The surface this antibody Fv covers is a patch of strands, an asparagine-bearing loop and the side of a helix, on a DUF1905 domain-containing protein from Sulfolobaceae. Every structure and every effect on binding described here is a computational prediction, not a measurement.

The target sequence: MALSMPLVIPKRKIYRGHKGSYEFYVIYIPQDFNNLLPIPAFVSIIYNNETIKVGVKKPFKVGRVKYAVILPKELAPIWDKIMQENKEVILVLEPVST

The starting binder: VH: QVQLQESGPGLVKPSETLSLTCTVSGFSVSRGNWHWVRQAPGKGLEWLGVILILGITSYNTPFTSRLTISVDTSKNQFSLKLSSVTAADTAVYYCARSNYGGFDHWGQGTLVTVSS VL: EIVLTQSPDFQSVTPKEKVTITCRASQSVSTNLHWYQQKPDQSPKLLIKHASTLQSGIPSRFSGSGSGTDFTLTINSLEAEDAATYYCQQNYGNTITFGQGTKLEIK

Predicted starting complex, target first:
């Protein structure tokens, strides 16, 4: 039985969205990775030679083909800083072991 | 109480490989951002590189062809190999951890002398 | 490569005086600038992270300010134990770099 492999997805941007007055932070996954996604996953962000641990997340489908991960709002100052700098990050998804 | 400790030979001959190990206690090596930094006698600090999760590395530009940083999770260690050393590589070598900022934990440093 | 230039290289100061050390980056580093103290034969010790955040356990006489290219470390009332070399460090670029250091001595 094959297990999902860790994914290292470069050149991702963080976006802030709104649903009414509710703000959220999101990072999109290129559809080319859909068949390989670990769901749920240990999620990390690599930014400026540092790993930022996000935690266990369930990538979710947006529209027909895209997947995304919601980033924790308690780290909003980091997400806002990365977005203000217009920087790309690396998204890392690791399988949750069973 | 995270603690880091460098170990390895203090004397290395020119053209050989400098090999150092950093032993981490109080924290899992698989969960941190682990750096090597050196300081030539009487000089400033020089960053060599980092190893991140999944063995992802980034090396300072002058060292990309000579430097290897690796992790041994079973021993809770990370290590440095610097090939083809010269006298210019004589320095105190530090291992360090970063977490949301600068280097918040350092080893005590180990002097490596490159001499024939 | 982002170059960090500290000023001054050396300063001899009287206890209780205010000390200011500057760090200038060759290009913007946002607030990804950190300060260290290193005493002779010791490892560097983190003082200030992200330009202005005091590291836990560091006396409140130390403070930092700045963003972009110009940064300042301030010691508000110098103590004898503050004699050391101070370094700035950036982690904004792909390569981490340090300033050349500023040595403080007590008169």
């Amino acid at each position: 039985m094959a297990l999902s492999m860790p994914l290292v997805i470069p050149k991702r941007k963080i976006y802030r969205g709104h649903k009414g007055s509710y703000e959220f932070y999101v990072i999109y996954i290129p559809q080319d990775f859909n068949n390989l996604l670990p769901i749920p996953a240990f999620v990390s962000i690599i930014y400026n030679n540092e790993t930022i641990k996000v935690g266990v997340k369930k990538p979710f489908k947006v529209g027909r083909v895209k997947y995304a991960v919601i980033l924790p709002k308690e780290l909003a100052p980091i997400w806002d800083k990365i977005m203000q700098e217009n920087k790309e990050v690396i998204l890392v998804l690791e399988p949750v072991s069973t | 109480q995270v603690q880091l400790q460098e170990s390895g030979p203090g004397l290395v001959k020119p053209s050989e490989t400098l090999s150092l190990t950093c032993t981490v206690s109080g924290f899992s090596v698989s969960r941190g951002n682990w750096h090597w930094v050196r300081q030539a006698p009487g000089k400033g600090l020089e960053w060599l590189g980092v190893i991140l999760i999944l063995g992802i590395t980034s090396y300072n530009t002058p060292f990309t062809s000579r430097l290897t940083i690796s992790v041994d999770t079973s021993k809770n260690q990370f290590s440095l190999k610097l090939s083809s050393v010269t006298a210019a590589d004589t320095a105190v070598y530090y291992c360090a951890r970063s977490n949301y900022g600068g280097f918040d934990h350092w080893g005590q440093g180990t002097l490596v002398t490159v001499s024939s | 490569e982002i170059v960090l230039t500290q000023s001054p290289d050396f300063q001899s100061v009287t206890p209780k005086e205010k000390v200011t050390i500057t760090c200038r980056a060759s290009q913007s580093v946002s607030t990804n600038l950190h300060w260290y103290q290193q005493k002779p034969d010791q490892s560097p010790k983190l003082l200030i992270k992200h330009a202005s955040t005091l590291q836990s356990g560091i006396p409140s006489r130390f403070s930092g300010s700045g963003s972009g290219t110009d940064f300042t470390l301030t010691i508000n009332s110098l103590e004898a134990e503050d004699a050391a070399t101070y370094y700035c460090q950036q982690n904004y670029g792909n390569t981490i770099t340090f300033g050349q250091g500023t040595k403080l001595e007590i008169k």

Numbering runs sequentially along each chain rather than by an antibody scheme, and binder residues are marked heavy or light. Each trial is made on, and compared with, the best design so far, called the reference.

What is the expected affinity change for I to P at heavy position 53? A large decrease. This CDR-H2 isoleucine rests against target T51 and V92, and with proline the binder has no reliable placement. Proline restricts the backbone and offers a different nonpolar shape, either of which could spoil the fit.

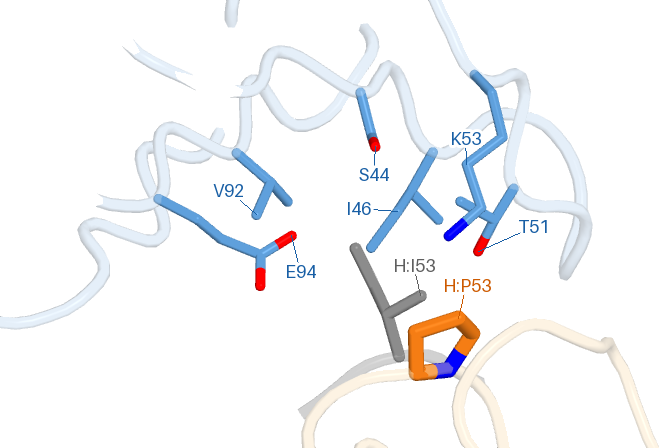
I to P at heavy position 53, with the old side chain gray, the new one orange, and target residues including T51 and V92 blue. Each close-up shows one of several predicted models, with close polar atoms joined by dashes; a bond that most other predictions lack is treated as absent in the text.

Would S to F at light position 30 strengthen the binder's grip? No, the predicted grip is far weaker. The CDR-L1 serine hydrogen bonds to E85 on the target helix, whereas the variant cannot be placed with confidence. A bulky ring may be a poor match for this charged surface.

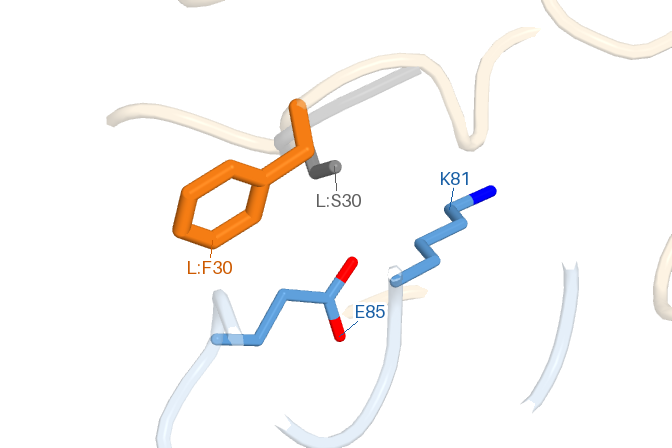
S to F at light position 30, laid onto the reference pose beside target K81 and E85.

Consider N to H at heavy position 99. Does it raise, lower or preserve binding? It raises predicted binding, and the variant becomes the reference. The contacts do not explain why. Both CDR-H3 residues only graze target E50, while heavy N33 loses its packing against target T51 and light T31 its hydrogen bond to target K81.

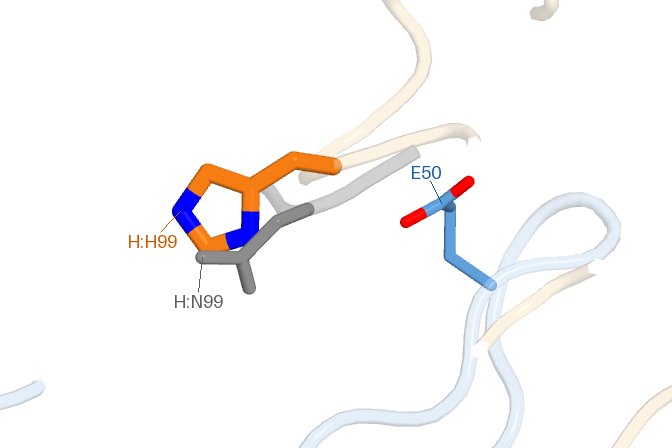
N to H at heavy position 99, near target E50.

How is affinity expected to change with H to T at heavy position 35? It falls sharply. The CDR-H1 histidine just brushes target N49 and E50, and threonine makes no lasting contact. Heavy N33 also loses packing with target E50 and a hydrogen bond to the target T51 backbone, and heavy Y100 leaves target I78. The histidine probably supports its neighbors.

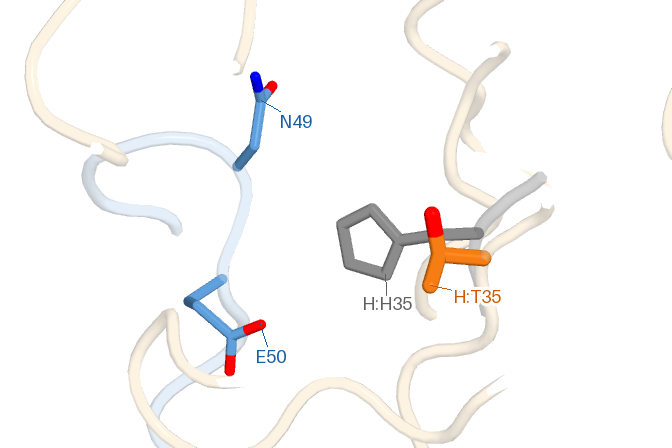
H to T at heavy position 35, near target N49 and E50.

Would N to D at light position 32 tighten the hold? Yes, modelled binding strengthens, and the replacement is kept. The CDR-L1 asparagine hydrogen bonds to target Y47 and K81. Aspartate instead bonds to target N48 and forms a salt bridge with K81. That charge pairing seems to outweigh both the nearby negative charge of target E85 and the loss of packing between E85 and light S30.

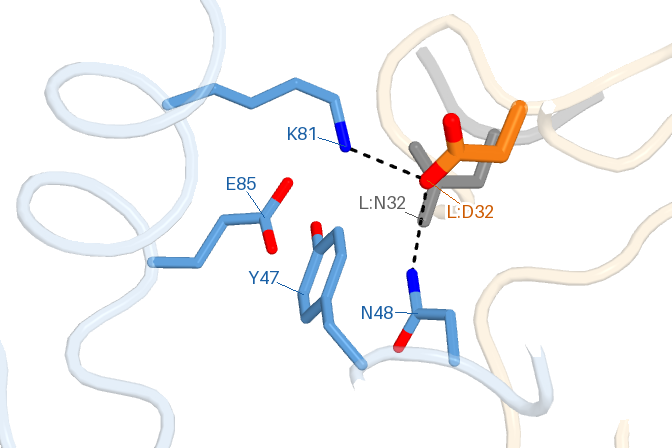
N to D at light position 32, among target Y47, N48, K81 and E85.

Take I to G at heavy position 53 together with H to N at heavy position 99. Does binding rise, fall or hold? It is predicted to fall steeply, with no dependable bound arrangement. Glycine removes the side chain lying against target T51 and V92, while asparagine undoes an earlier gain near target E50. Both may contribute.

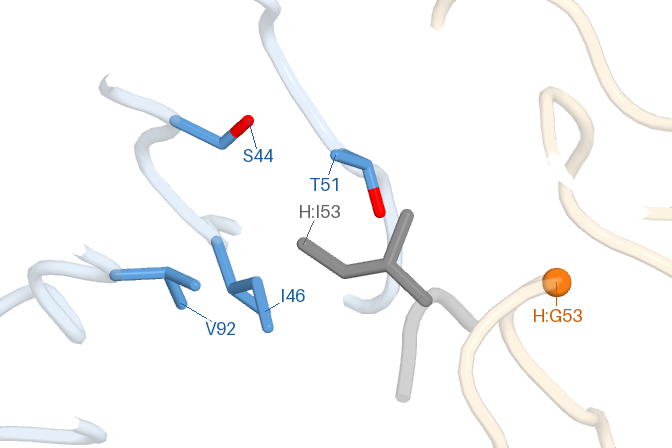
I to G at heavy position 53, laid onto the reference pose near target I46, T51 and V92.

What affinity change is expected from Y to G at heavy position 100? None to speak of, so the reference stays. The CDR-H3 ring's contact with target I78 disappears, but the backbone hydrogen bond to target E50 survives. The main chain appears to matter more here than the ring.

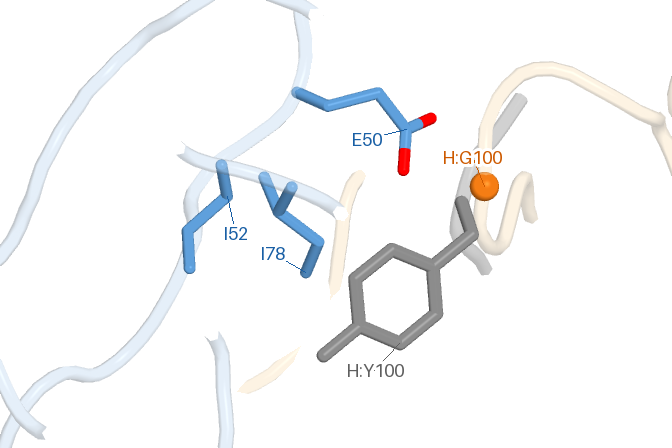
Y to G at heavy position 100, with target E50, I52 and I78.

Would R to S at heavy position 31, plus I to E at heavy position 53, improve the grip? No, the computed grip weakens greatly, and the binder's placement becomes uncertain. Serine removes a positive CDR-H1 charge close to target K53, but glutamate brings a charge to the spot facing target T51 and V92. The glutamate is the likelier cause, though the trial does not separate them.

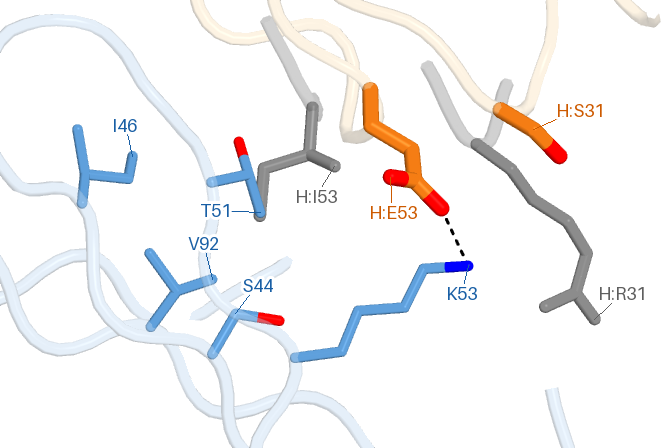
R to S at heavy position 31 and I to E at heavy position 53, near target T51, K53 and V92.

Consider L to M at heavy position 52. Is binding raised, lowered or preserved? It is predicted to be preserved, and leucine stays. Methionine keeps this CDR-H2 position against target I46 and N49 and also reaches E50. A flexible nonpolar chain of similar size seems to do the same job.

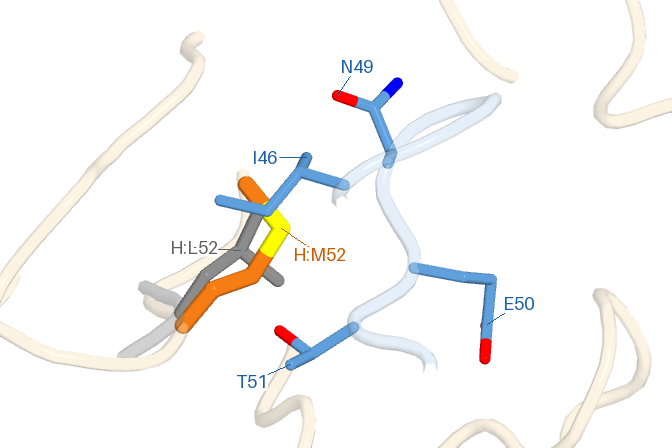
L to M at heavy position 52, with target I46, N49 and E50.

What happens to expected affinity with S to N at heavy position 58 and Y to N at light position 92? It increases, and both replacements join the reference. In CDR-H2, heavy N58 hydrogen bonds to target N49, as serine does. In CDR-L3, light N92 trades ring packing against target E85 and K87 for hydrogen bonds to them, keeping its backbone bond to K87. An amide plausibly suits these charged residues, but neither replacement can take the credit alone.

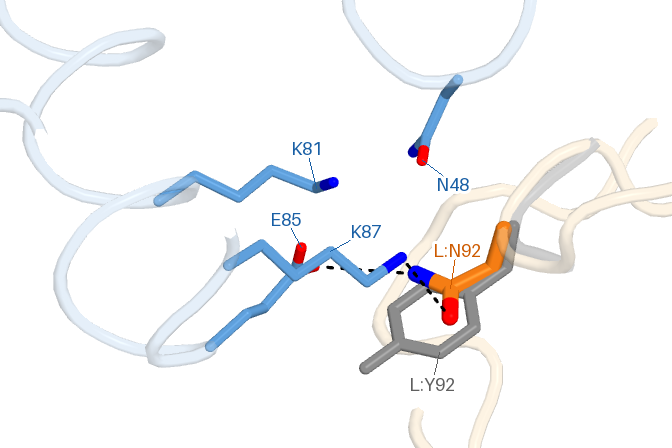
Y to N at light position 92, near target E85 and K87.

Would L to R at heavy position 54, with S to R at light position 30, strengthen binding? No, modelled binding is much weaker. Heavy R54 keeps leucine's contacts with target P6 and E94 and adds a salt bridge to E94. Where light S30 now only skims target K81 and E85, arginine forms a salt bridge with E85 and a hydrogen bond to target Q84. However, light D32 loses its bond to target N48, so the long side chains may disturb the existing fit.

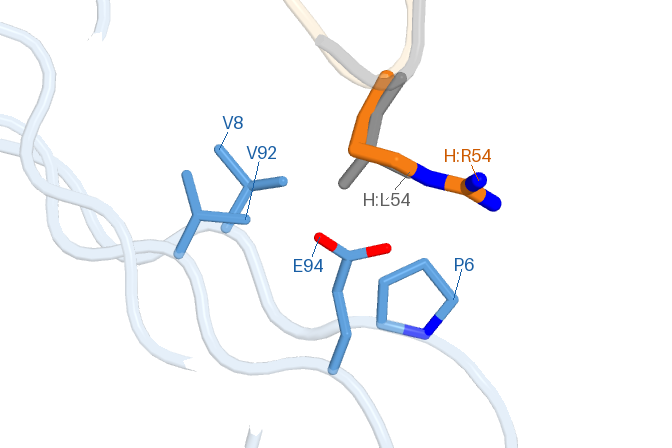
L to R at heavy position 54, near target P6 and E94.

Take L to Y at heavy position 52. Does it raise, lower or preserve binding? It lowers predicted binding greatly. Tyrosine keeps the contacts with target I46 and N49, reaches E50 and hydrogen bonds to N49, while light N91 gains a bond to the target N48 backbone. These gains do not explain the drop. Since methionine is tolerated, the ring's rigid bulk may be the problem.

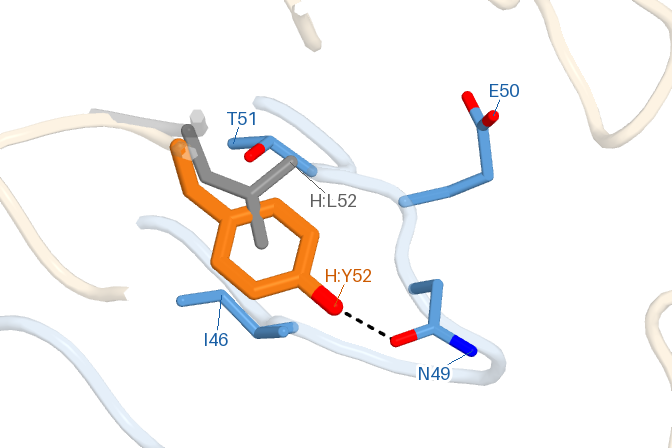
L to Y at heavy position 52, with target I46, N49 and E50.

What is the expected affinity change for H to D at heavy position 99? Essentially none, and histidine stays. Either side chain makes only glancing contact with target E50, which may be why the added negative charge is tolerated. Heavy L52 gains contact with E50, to no evident benefit.

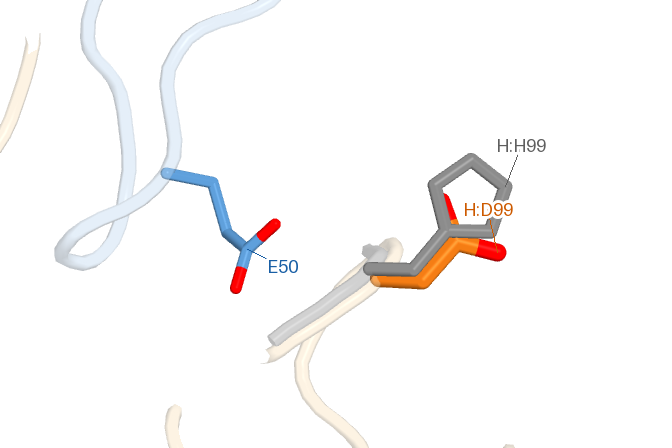
H to D at heavy position 99, near target E50.

Would R to N at heavy position 31 give a firmer grip? No, predicted binding stays roughly where it is, and the reference is unchanged. Arginine scarcely meets target K53, whereas asparagine hydrogen bonds to it. Such a bond may gain little over those both partners could make with water.

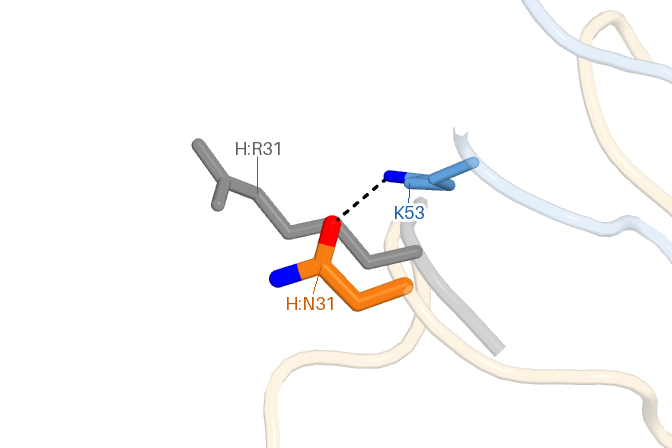
R to N at heavy position 31, beside target K53.

Consider I to L at heavy position 53 with Y to G at heavy position 100. Does binding rise, fall or hold? It holds in the prediction, and neither replacement is kept. Leucine maintains contact with target T51 and V92 and adds I46. Glycine again gives up target I78 while keeping the backbone bond to target E50. Because that glycine is about neutral alone, leucine looks like a fair substitute for isoleucine.

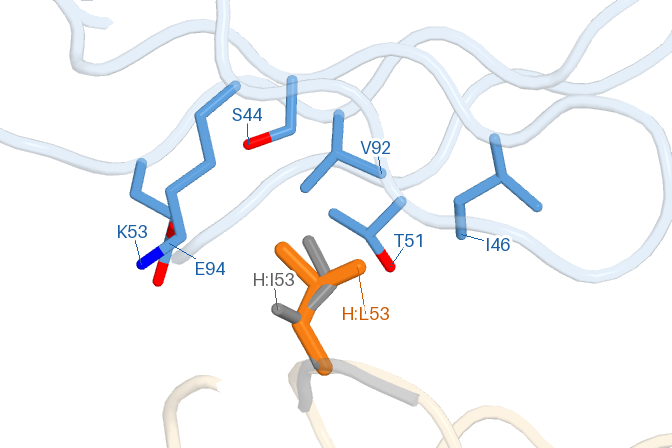
I to L at heavy position 53, near target I46, T51 and V92.

How does expected affinity respond to N to D at heavy position 58? It decreases. Aspartate still hydrogen bonds to target N49 and now also presses against it, but light N94 loses its backbone bond to that residue. The charge may upset an arrangement that neutral serine and asparagine both allow.

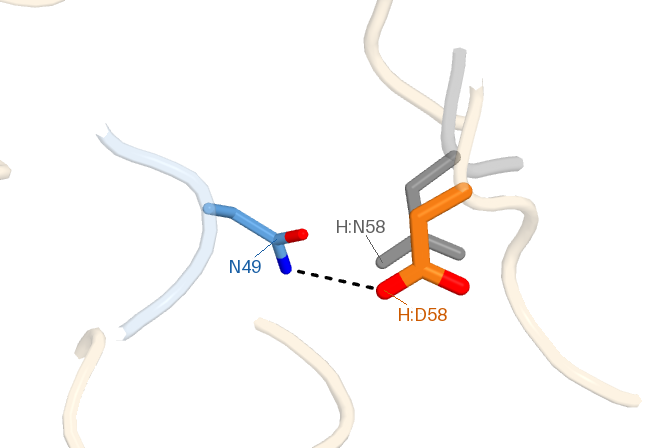
N to D at heavy position 58, beside target N49.

Would N to R at light position 91 strengthen the hold on the target? No, the computed hold is far weaker. This CDR-L3 position keeps its backbone bond to target N48, and arginine adds a bond to the target N49 backbone and a salt bridge with E50. Heavy N33, heavy Y100 and light N92 gain contacts with target T51, I52 and N48, respectively. Yet heavy G101 loses its backbone bond to target E50, and light N92 its bond to target E85. Arginine may be displacing interactions worth more than those it brings.

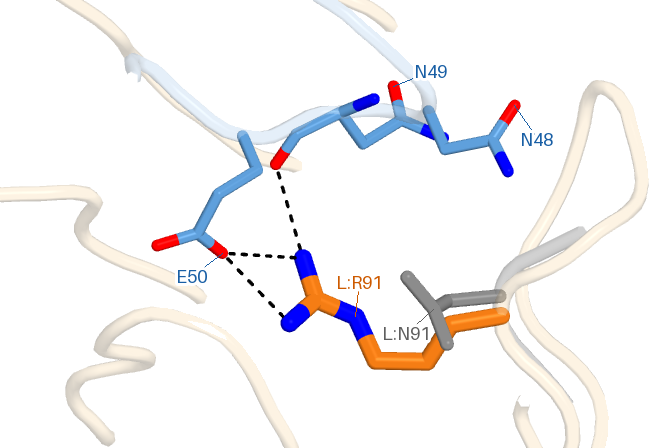
N to R at light position 91, with target N48, N49 and E50.

The best design carries S to N at heavy position 58, N to H at heavy position 99, N to D at light position 32 and Y to N at light position 92. It is predicted to bind far better than the starting design, and its interface is modelled with confidence.

Its sequence: VH: QVQLQESGPGLVKPSETLSLTCTVSGFSVSRGNWHWVRQAPGKGLEWLGVILILGITNYNTPFTSRLTISVDTSKNQFSLKLSSVTAADTAVYYCARSHYGGFDHWGQGTLVTVSS VL: EIVLTQSPDFQSVTPKEKVTITCRASQSVSTDLHWYQQKPDQSPKLLIKHASTLQSGIPSRFSGSGSGTDFTLTINSLEAEDAATYYCQQNNGNTITFGQGTKLEIK

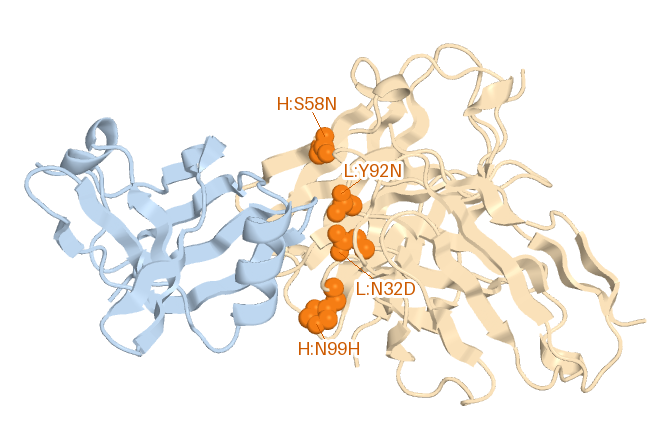
The whole final complex, with the target pale blue, the binder pale orange, and side chains that differ from the start as orange spheres.

Over the target's strands, the predictions favor medium-sized nonpolar side chains: leucine or methionine at heavy 52 against target I46, and isoleucine or leucine at heavy 53 against target T51 and V92. Around target N48, N49 and E50, they favor a hydrogen-bond network from heavy N33 and N58 and the backbones of heavy 100 and 101 and light 91 and 94. Nearby, they prefer histidine at heavy 35 and histidine or aspartate at heavy 99. Toward the helix, they favor aspartate at light 32 for target K81 and, on the evidence of a paired replacement, asparagine at light 92 for target E85 and K87.

The predictions disfavor proline at heavy 53, and probably glycine or glutamate too, along with aromatic rings at heavy 52 or light 30, threonine at heavy 35 and aspartate at heavy 58. Arginine at light 91, or at heavy 54 and light 30 together, also fares poorly: on this surface, a new salt bridge appears to be a bad trade when it costs existing hydrogen bonds.